User: The target is an RNA-binding S4 domain-containing protein from Sphingobium.

Target sequence: MADSAPAGNHGPSLRIDKFLWFARLAKSRSMAQKMAEDGHIRLNGRRIERAHSPVRAGDLITFPHPSGVRVVRVVQLPGRRGPAPEAQTCYEELKLGN

Starting nanobody: QVQLQESGGGLVQPGGSLRLSCAASGFTISDYFMNWVRQAPGEGREWVSSIDGDSGGTYYADSVKGRFTIARDNVKNTLYLLMDSLKSDDTAVYYCARIVIDKSEREAWMESWGQGTQVTVSS

Predicted complex (target, then binder):
Amino acid sequence: MADSAPAGNHGPSLRIDKFLWFARLAKSRSMAQKMAEDGHIRLNGRRIERAHSPVRAGDLITFPHPSGVRVVRVVQLPGRRGPAPEAQTCYEELKLGN
Amino acid sequence: QVQLQESGGGLVQPGGSLRLSCAASGFTISDYFMNWVRQAPGEGREWVSSIDGDSGGTYYADSVKGRFTIARDNVKNTLYLLMDSLKSDDTAVYYCARIVIDKSEREAWMESWGQGTQVTVSS
Repeated sequence: MADSAPAGNHGPSLRIDKFLWFARLAKSRSMAQKMAEDGHIRLNGRRIERAHSPVRAGDLITFPHPSGVRVVRVVQLPGRRGPAPEAQTCYEELKLGN
Repeated sequence: QVQLQESGGGLVQPGGSLRLSCAASGFTISDYFMNWVRQAPGEGREWVSSIDGDSGGTYYADSVKGRFTIARDNVKNTLYLLMDSLKSDDTAVYYCARIVIDKSEREAWMESWGQGTQVTVSS
């Protein structure tokens, strides 16, 4: 499948499955792929169904987690699945309040 | 204007069942992750369950898995929580909420909680 992005988007991107895996928001690349392909993820409020959907800095990713639905803001795109402190620099978790 | 109105709570014995409803107006629930949260007396709010209004994908806190079922009816614009095998620990006021994403401001929040509906499980 070809990568897709909304019109007007530009700058560096990373597949959402790699982003989730590298940023340690999914425990494996295959889990990240399944999350995206099963329609569990919203990117900037829109549900996506493709593991190769492009992610860019500034994007908001909404996804389920055992602790609840989480929203993260992408800060930078990781180049690898590094240690947890490195991975945590790639996103900022948005507090949803009560 | 956005409104959420919860109903269906009541007093039940342990092991009992209830069905909660949340009528939404001012927005279309299929556009959002919709949520049930609960608050026991003197406690903070606890996430219970979520459903993606578009896909119908469902998610549950470990404490309620296998006992609670979240559902929605996009035609009636209504969210439901079917609660089975109720325990005393489930006693709380239950609220529904939506997650709002504002891409231009790069912000997100949980919004438009109604008055809630009381669920009381006691012997």

All structures and binding effects here, however plausible, are predictions rather than measurements.

What does the binder mutation E107Q do, numbering sequentially along each chain?

Reply: E107, in the binder's CDR3 loop, forms a salt bridge with target R73. Predicted affinity is essentially unchanged by the mutation, so the starting design remains the parent sequence. Q107 loses the bridge and only grazes target L60 and L94, which suggests that this charge pair contributes little overall.

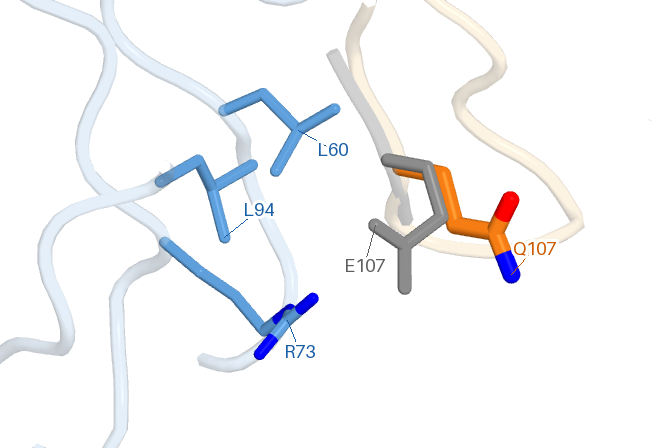
E107Q is shown with target L60, R73 and L94, with the old side chain gray, the new one orange and target residues blue. Only one of the repeated predictions is pictured each time, with dashes for its possible hydrogen bonds; the description keeps to bonds found in a majority of the models.

User: What about N35W?

Reply: N35, in CDR1, has only marginal contact with target V69. This candidate ranks far lower and is dropped. No reliable bound arrangement emerges, so there are no new contacts to interpret. One possibility is that tryptophan needs more room than this position offers.

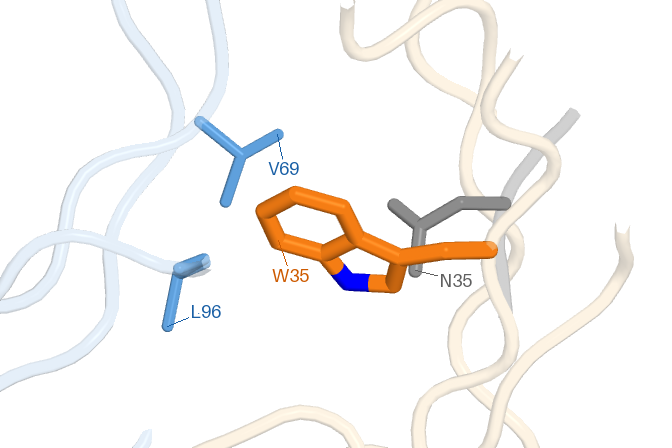
N35W is shown with target V69 and L96.

User: How does Y59W fare?

Reply: Y59, in CDR2, hydrogen-bonds to target H40 and rests against both H40 and P64. The modelled interaction gets weaker, and the parent sequence stays. W59 meets the same two residues but lacks the hydrogen bond, so the larger ring may sacrifice a polar contact for little return. Elsewhere, target R73 loses its bridge to binder E107 and lies near the similarly charged binder R106.

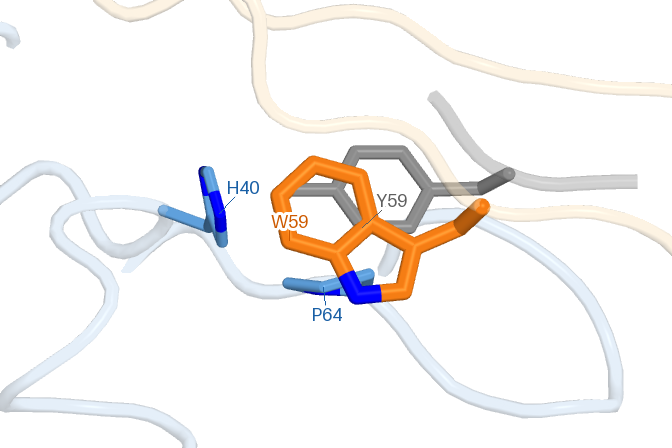
Y59W is shown beside target H40 and P64.

User: And K103V+E107R?

Reply: In CDR3, K103 lies against target N44, while E107 pairs with target R73. Predicted affinity rises, and this candidate becomes the parent sequence. V103 keeps the N44 contact, R107 merely brushes target L60 and L94, and binder I101 loses its contact with N44. A compact valine may serve as well as a flexible lysine while giving up less freedom on binding. However, the contacts do not explain the gain, and neither mutation can be credited alone.

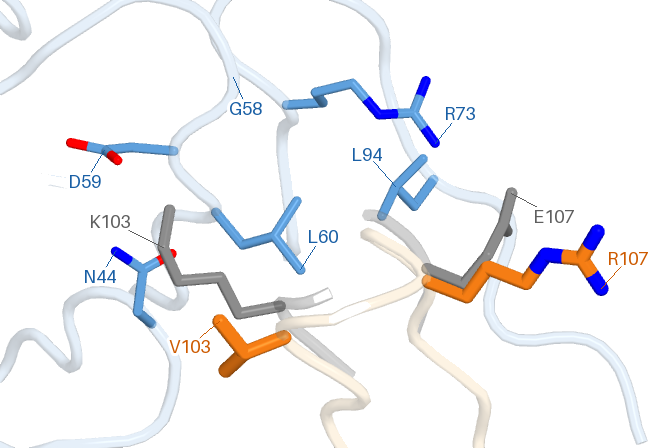
K103V+E107R is shown with target N44, L60, R73 and L94 among its neighbors.

User: What happens with I101L?

Reply: In the new parent sequence, I101 of CDR3 sits against target G45 and V71. The mutation is predicted to be tolerated, with no clear gain, and is not kept. L101 holds on to V71 and meets target L60 in place of G45. The two equally sized hydrophobic side chains appear to cover this patch about equally well.

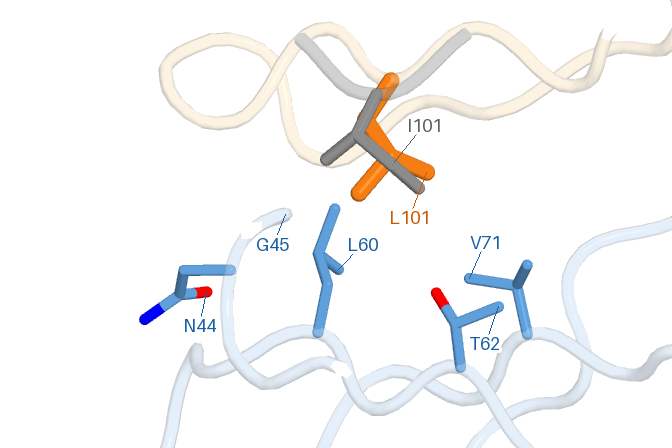
I101L is shown with target N44, G45, L60, T62 and V71.

User: What does D102E+R106P do?

Reply: Both CDR3 residues are peripheral: D102 skims target L60, and R106 skims target A7, G58, L60, R73 and L94. The pair is predicted to impair binding and is set aside. P106 nevertheless settles against L60 and R73, and binder I101 regains target N44, while E102 remains at the fringe of L60. Proline may restrict the loop unfavorably, but its effect cannot be separated from that of D102E.

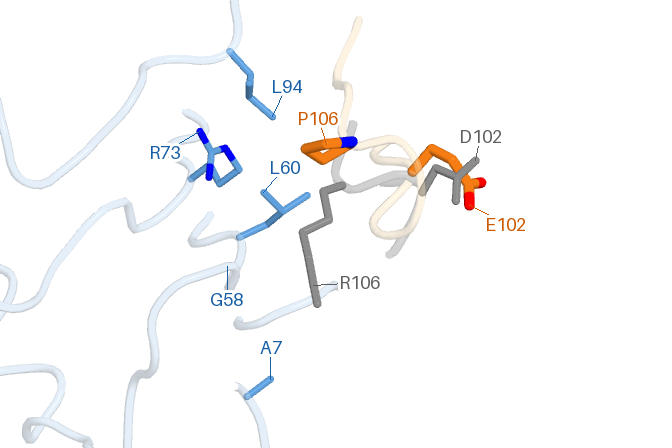
D102E+R106P is shown with target A7, G58, L60, R73 and L94.

User: And R106S by itself?

Reply: R106 has those same light contacts, including target L60, R73 and L94. The candidate ranks about level with the parent sequence, which is retained. S106 still grazes those three residues, so the long, charged side chain seems dispensable here.

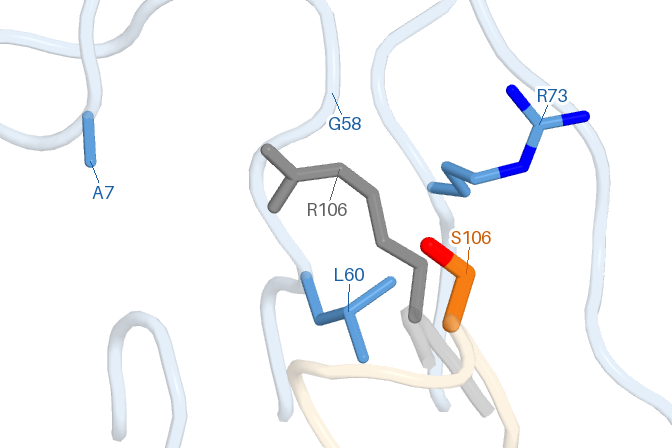
R106S is shown with target A7, G58, L60 and R73.

User: How about W109I?

Reply: W109, in CDR3, only just reaches target L96 and G97. Predicted affinity falls, so tryptophan stays. I109 makes the same faint contacts, leaving the loss unexplained at the interface. The large ring may instead support the shape of the binder's own loop.

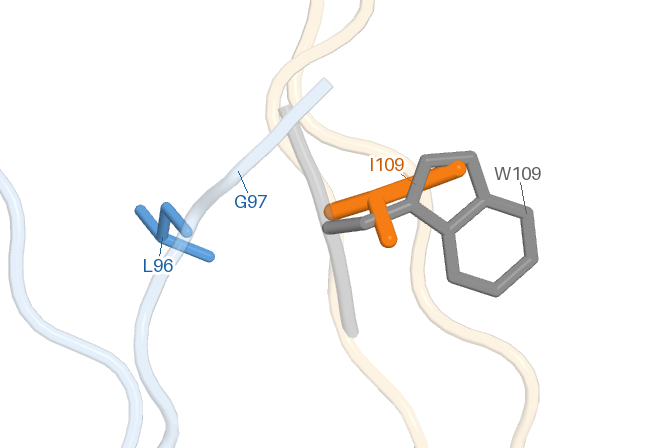
W109I is shown near target L96 and G97.

User: What is predicted for F33W?

Reply: F33, in CDR1, nestles against target R42, T62 and V69. The modelled interaction gets stronger, and F33W joins the parent sequence. W33 keeps V69 and now lies against target H40 and P64, while binder S55 gains a hydrogen bond to the backbone of target G39. The broader indole ring probably spans this surface of strand and loop residues more fully.

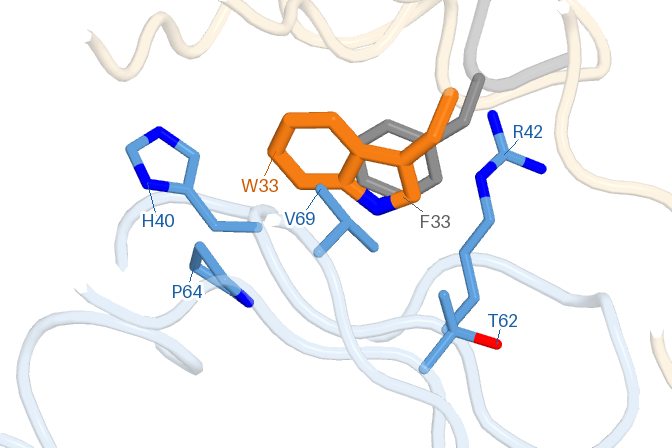
F33W is shown with target H40, R42, T62, P64 and V69.

User: What about W33Y+G57T?

Reply: W33 covers target H40, P64 and V69, while G57 in CDR2 scarcely meets H40. Predicted affinity falls sharply, and neither mutation is kept. Y33 hydrogen-bonds to the H40 backbone and returns to phenylalanine's target partners, R42, T62 and V69. T57 presses against H40. Binder D54 no longer rests on target R47, and binder S55 loses its bond to target G39. The smaller ring, a CDR2 disturbed by replacing glycine, or both could be responsible.

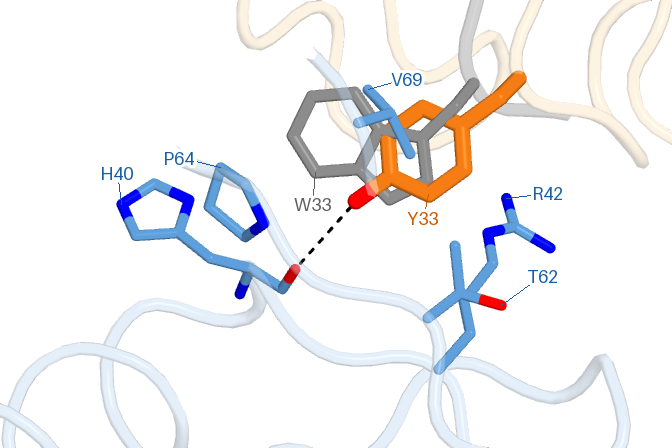
W33Y is shown with target H40, R42, T62, P64 and V69.

User: How does N35L+D102E compare?

Reply: N35 lightly touches target V69, as D102 does target L60. This pair is predicted to be highly damaging and is discarded. L35 has no consistent target contact, E102 still grazes L60, and binder S55 loses contact with target R47. These modest changes hardly explain so large a loss. Together with N35W, the result hints that N35 has a structural role in the binder, although D102E may contribute.

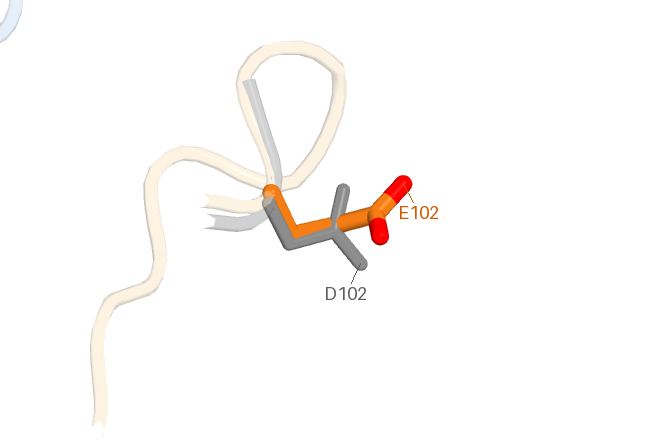
D102E is shown with no target residue close enough to be drawn.

User: And D52Y+M110F?

Reply: D52 in CDR2 forms a salt bridge with target R42, and M110 in CDR3 leans on target L96. The candidate ranks far below the parent sequence and is not adopted. Its position on the target cannot be predicted with confidence. Removing the charge partner of R42 is a plausible cause, but either new aromatic ring could also crowd the interface.

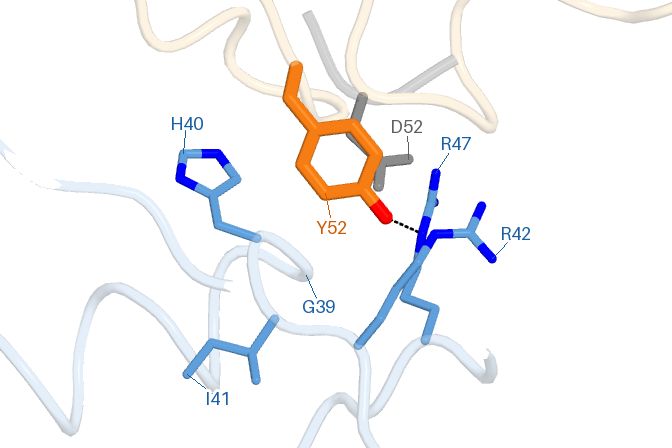
D52Y is shown with target G39, H40, I41, R42 and R47.

User: What does W109I do now that the parent sequence carries W33?

Reply: W109 still sits at the edge of target L96 and G97. This time the modelled interaction gets much weaker, and W109 is again retained. I109 preserves those slight contacts, while binder R106 comes near the positive charge of target R73. Repulsion is possible, but a loss in both backgrounds points more toward a role for tryptophan in supporting CDR3.

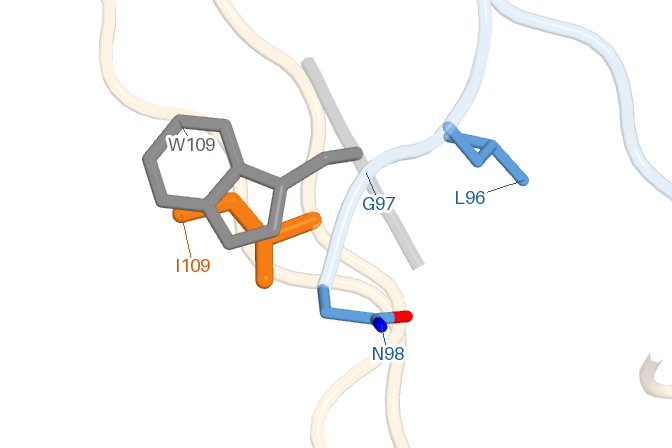
W109I is shown with target L96, G97 and N98.

User: What happens with A108F?

Reply: A108, in CDR3, tucks against target V71 and L94. The mutation is predicted to impair binding severely, so alanine stays. The candidate has no dependable binding geometry. A spot that accommodates a methyl group probably cannot take a phenyl ring as well, even though the surroundings are hydrophobic.

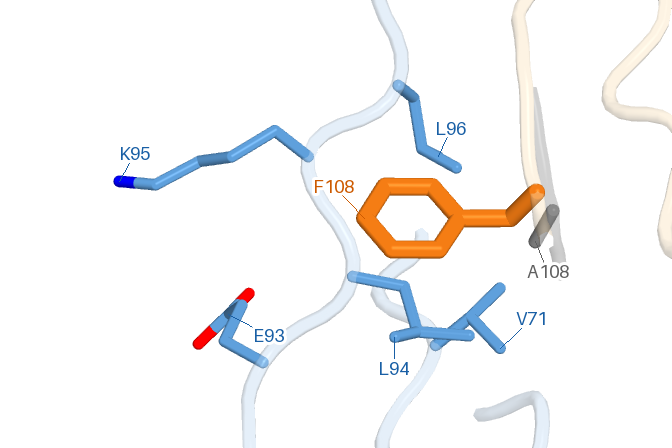
A108F is laid onto the parent sequence's pose, with target V71, E93, L94, K95 and L96.

User: How about S30K?

Reply: S30, in CDR1, hydrogen-bonds through its backbone to target R42. The mutation is predicted to be advantageous and enters the parent sequence. K30 keeps that backbone bond, and its side chain adds no evident contact. Elsewhere, binder I101 gains contact with target L60, and binder R106 approaches target R73 despite their shared charge. The benefit may be indirect, as the contacts offer no clear explanation.

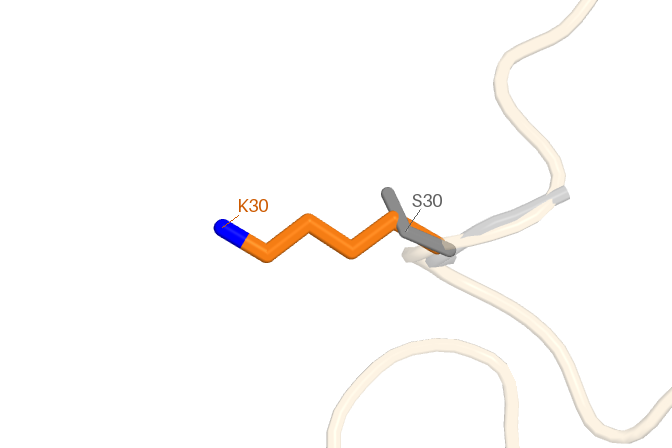
S30K is shown with no target residue near enough to be drawn.

User: What does R107N do?

Reply: R107 makes only glancing contact with target L60 and L94. Predicted affinity falls, and arginine is kept. N107 brushes those residues and target R73. Binder I101 gains target N44 and G45, but binder S55 no longer rests against target G39, and binder R106 loses both its packing and its potential repulsion with R73. Position 107 may influence how the loops sit, though these mixed changes identify no single cause.

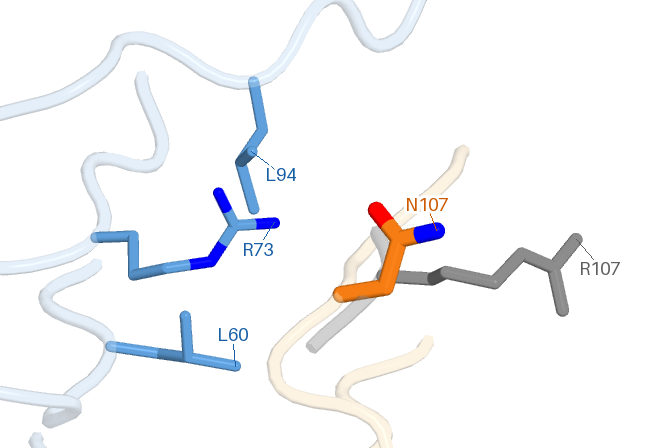
R107N is shown with target L60, R73 and L94.

User: And Y59N?

Reply: Y59 still lies against target H40 and P64, with a hydrogen bond to H40. This candidate ranks higher and becomes the parent sequence. N59 hydrogen-bonds to the backbone of target H65, while binder S55 picks up a bond to H40 and gives up its contact with target R47. A small amide seems to suit this loop by reaching its backbone while letting serine partner H40, whereas tryptophan supplied no replacement hydrogen bond.

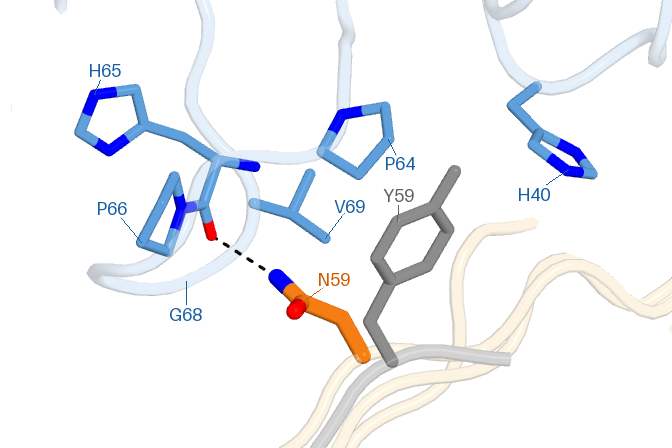
Y59N is shown with target H40, P64, H65, P66, G68 and V69.

User: Which design ranks highest overall?

Reply: The candidate carrying S30K+F33W+Y59N+K103V+E107R ranks far higher than the starting nanobody, and its interface is predicted with confidence.

Final sequence: QVQLQESGGGLVQPGGSLRLSCAASGFTIKDYWMNWVRQAPGEGREWVSSIDGDSGGTNYADSVKGRFTIARDNVKNTLYLLMDSLKSDDTAVYYCARIVIDVSERRAWMESWGQGTQVTVSS

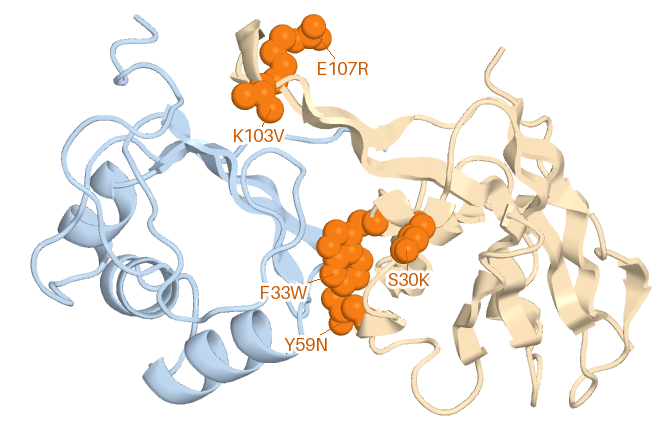
The final complex is shown with the target pale blue, the binder pale orange and the side chains that differ from the start as orange spheres.

User: What does this target want from a binder?

Reply: The predictions favor polar contacts from CDR1 and CDR2 around a large aromatic residue. Acidic binder residues D52 and D54 pair with target R42 and R47, respectively, and the binder backbone at positions 30 and 31 also bonds to R42. Lysine is preferred to serine at 30, for unclear reasons. Binder W33 covers target H40, T62, P64 and V69 and bonds to the H40 backbone. Small polar side chains at binder positions 55 and 59 supply hydrogen bonds to target G39, H40 and H65, while the binder's framework W47 rests on target S67 and G68.

From CDR3, the predictions favor aliphatic side chains of suitable size. Binder I99, I101, A108 and M110 cover the hydrophobic surface formed by target L60, V69, V71, L94 and L96, with leucine tolerated at 101. Binder V103 and R107 are favored as a pair, and a salt bridge to target R73 appears unnecessary.

They disfavor tryptophan at binder positions 35 and 59, phenylalanine at 108, asparagine at 107, and trading W109 for isoleucine despite its slight target contact. The combinations that remove binder D52, replace G57 or put proline at 106 also rank lower, although those individual effects remain unresolved.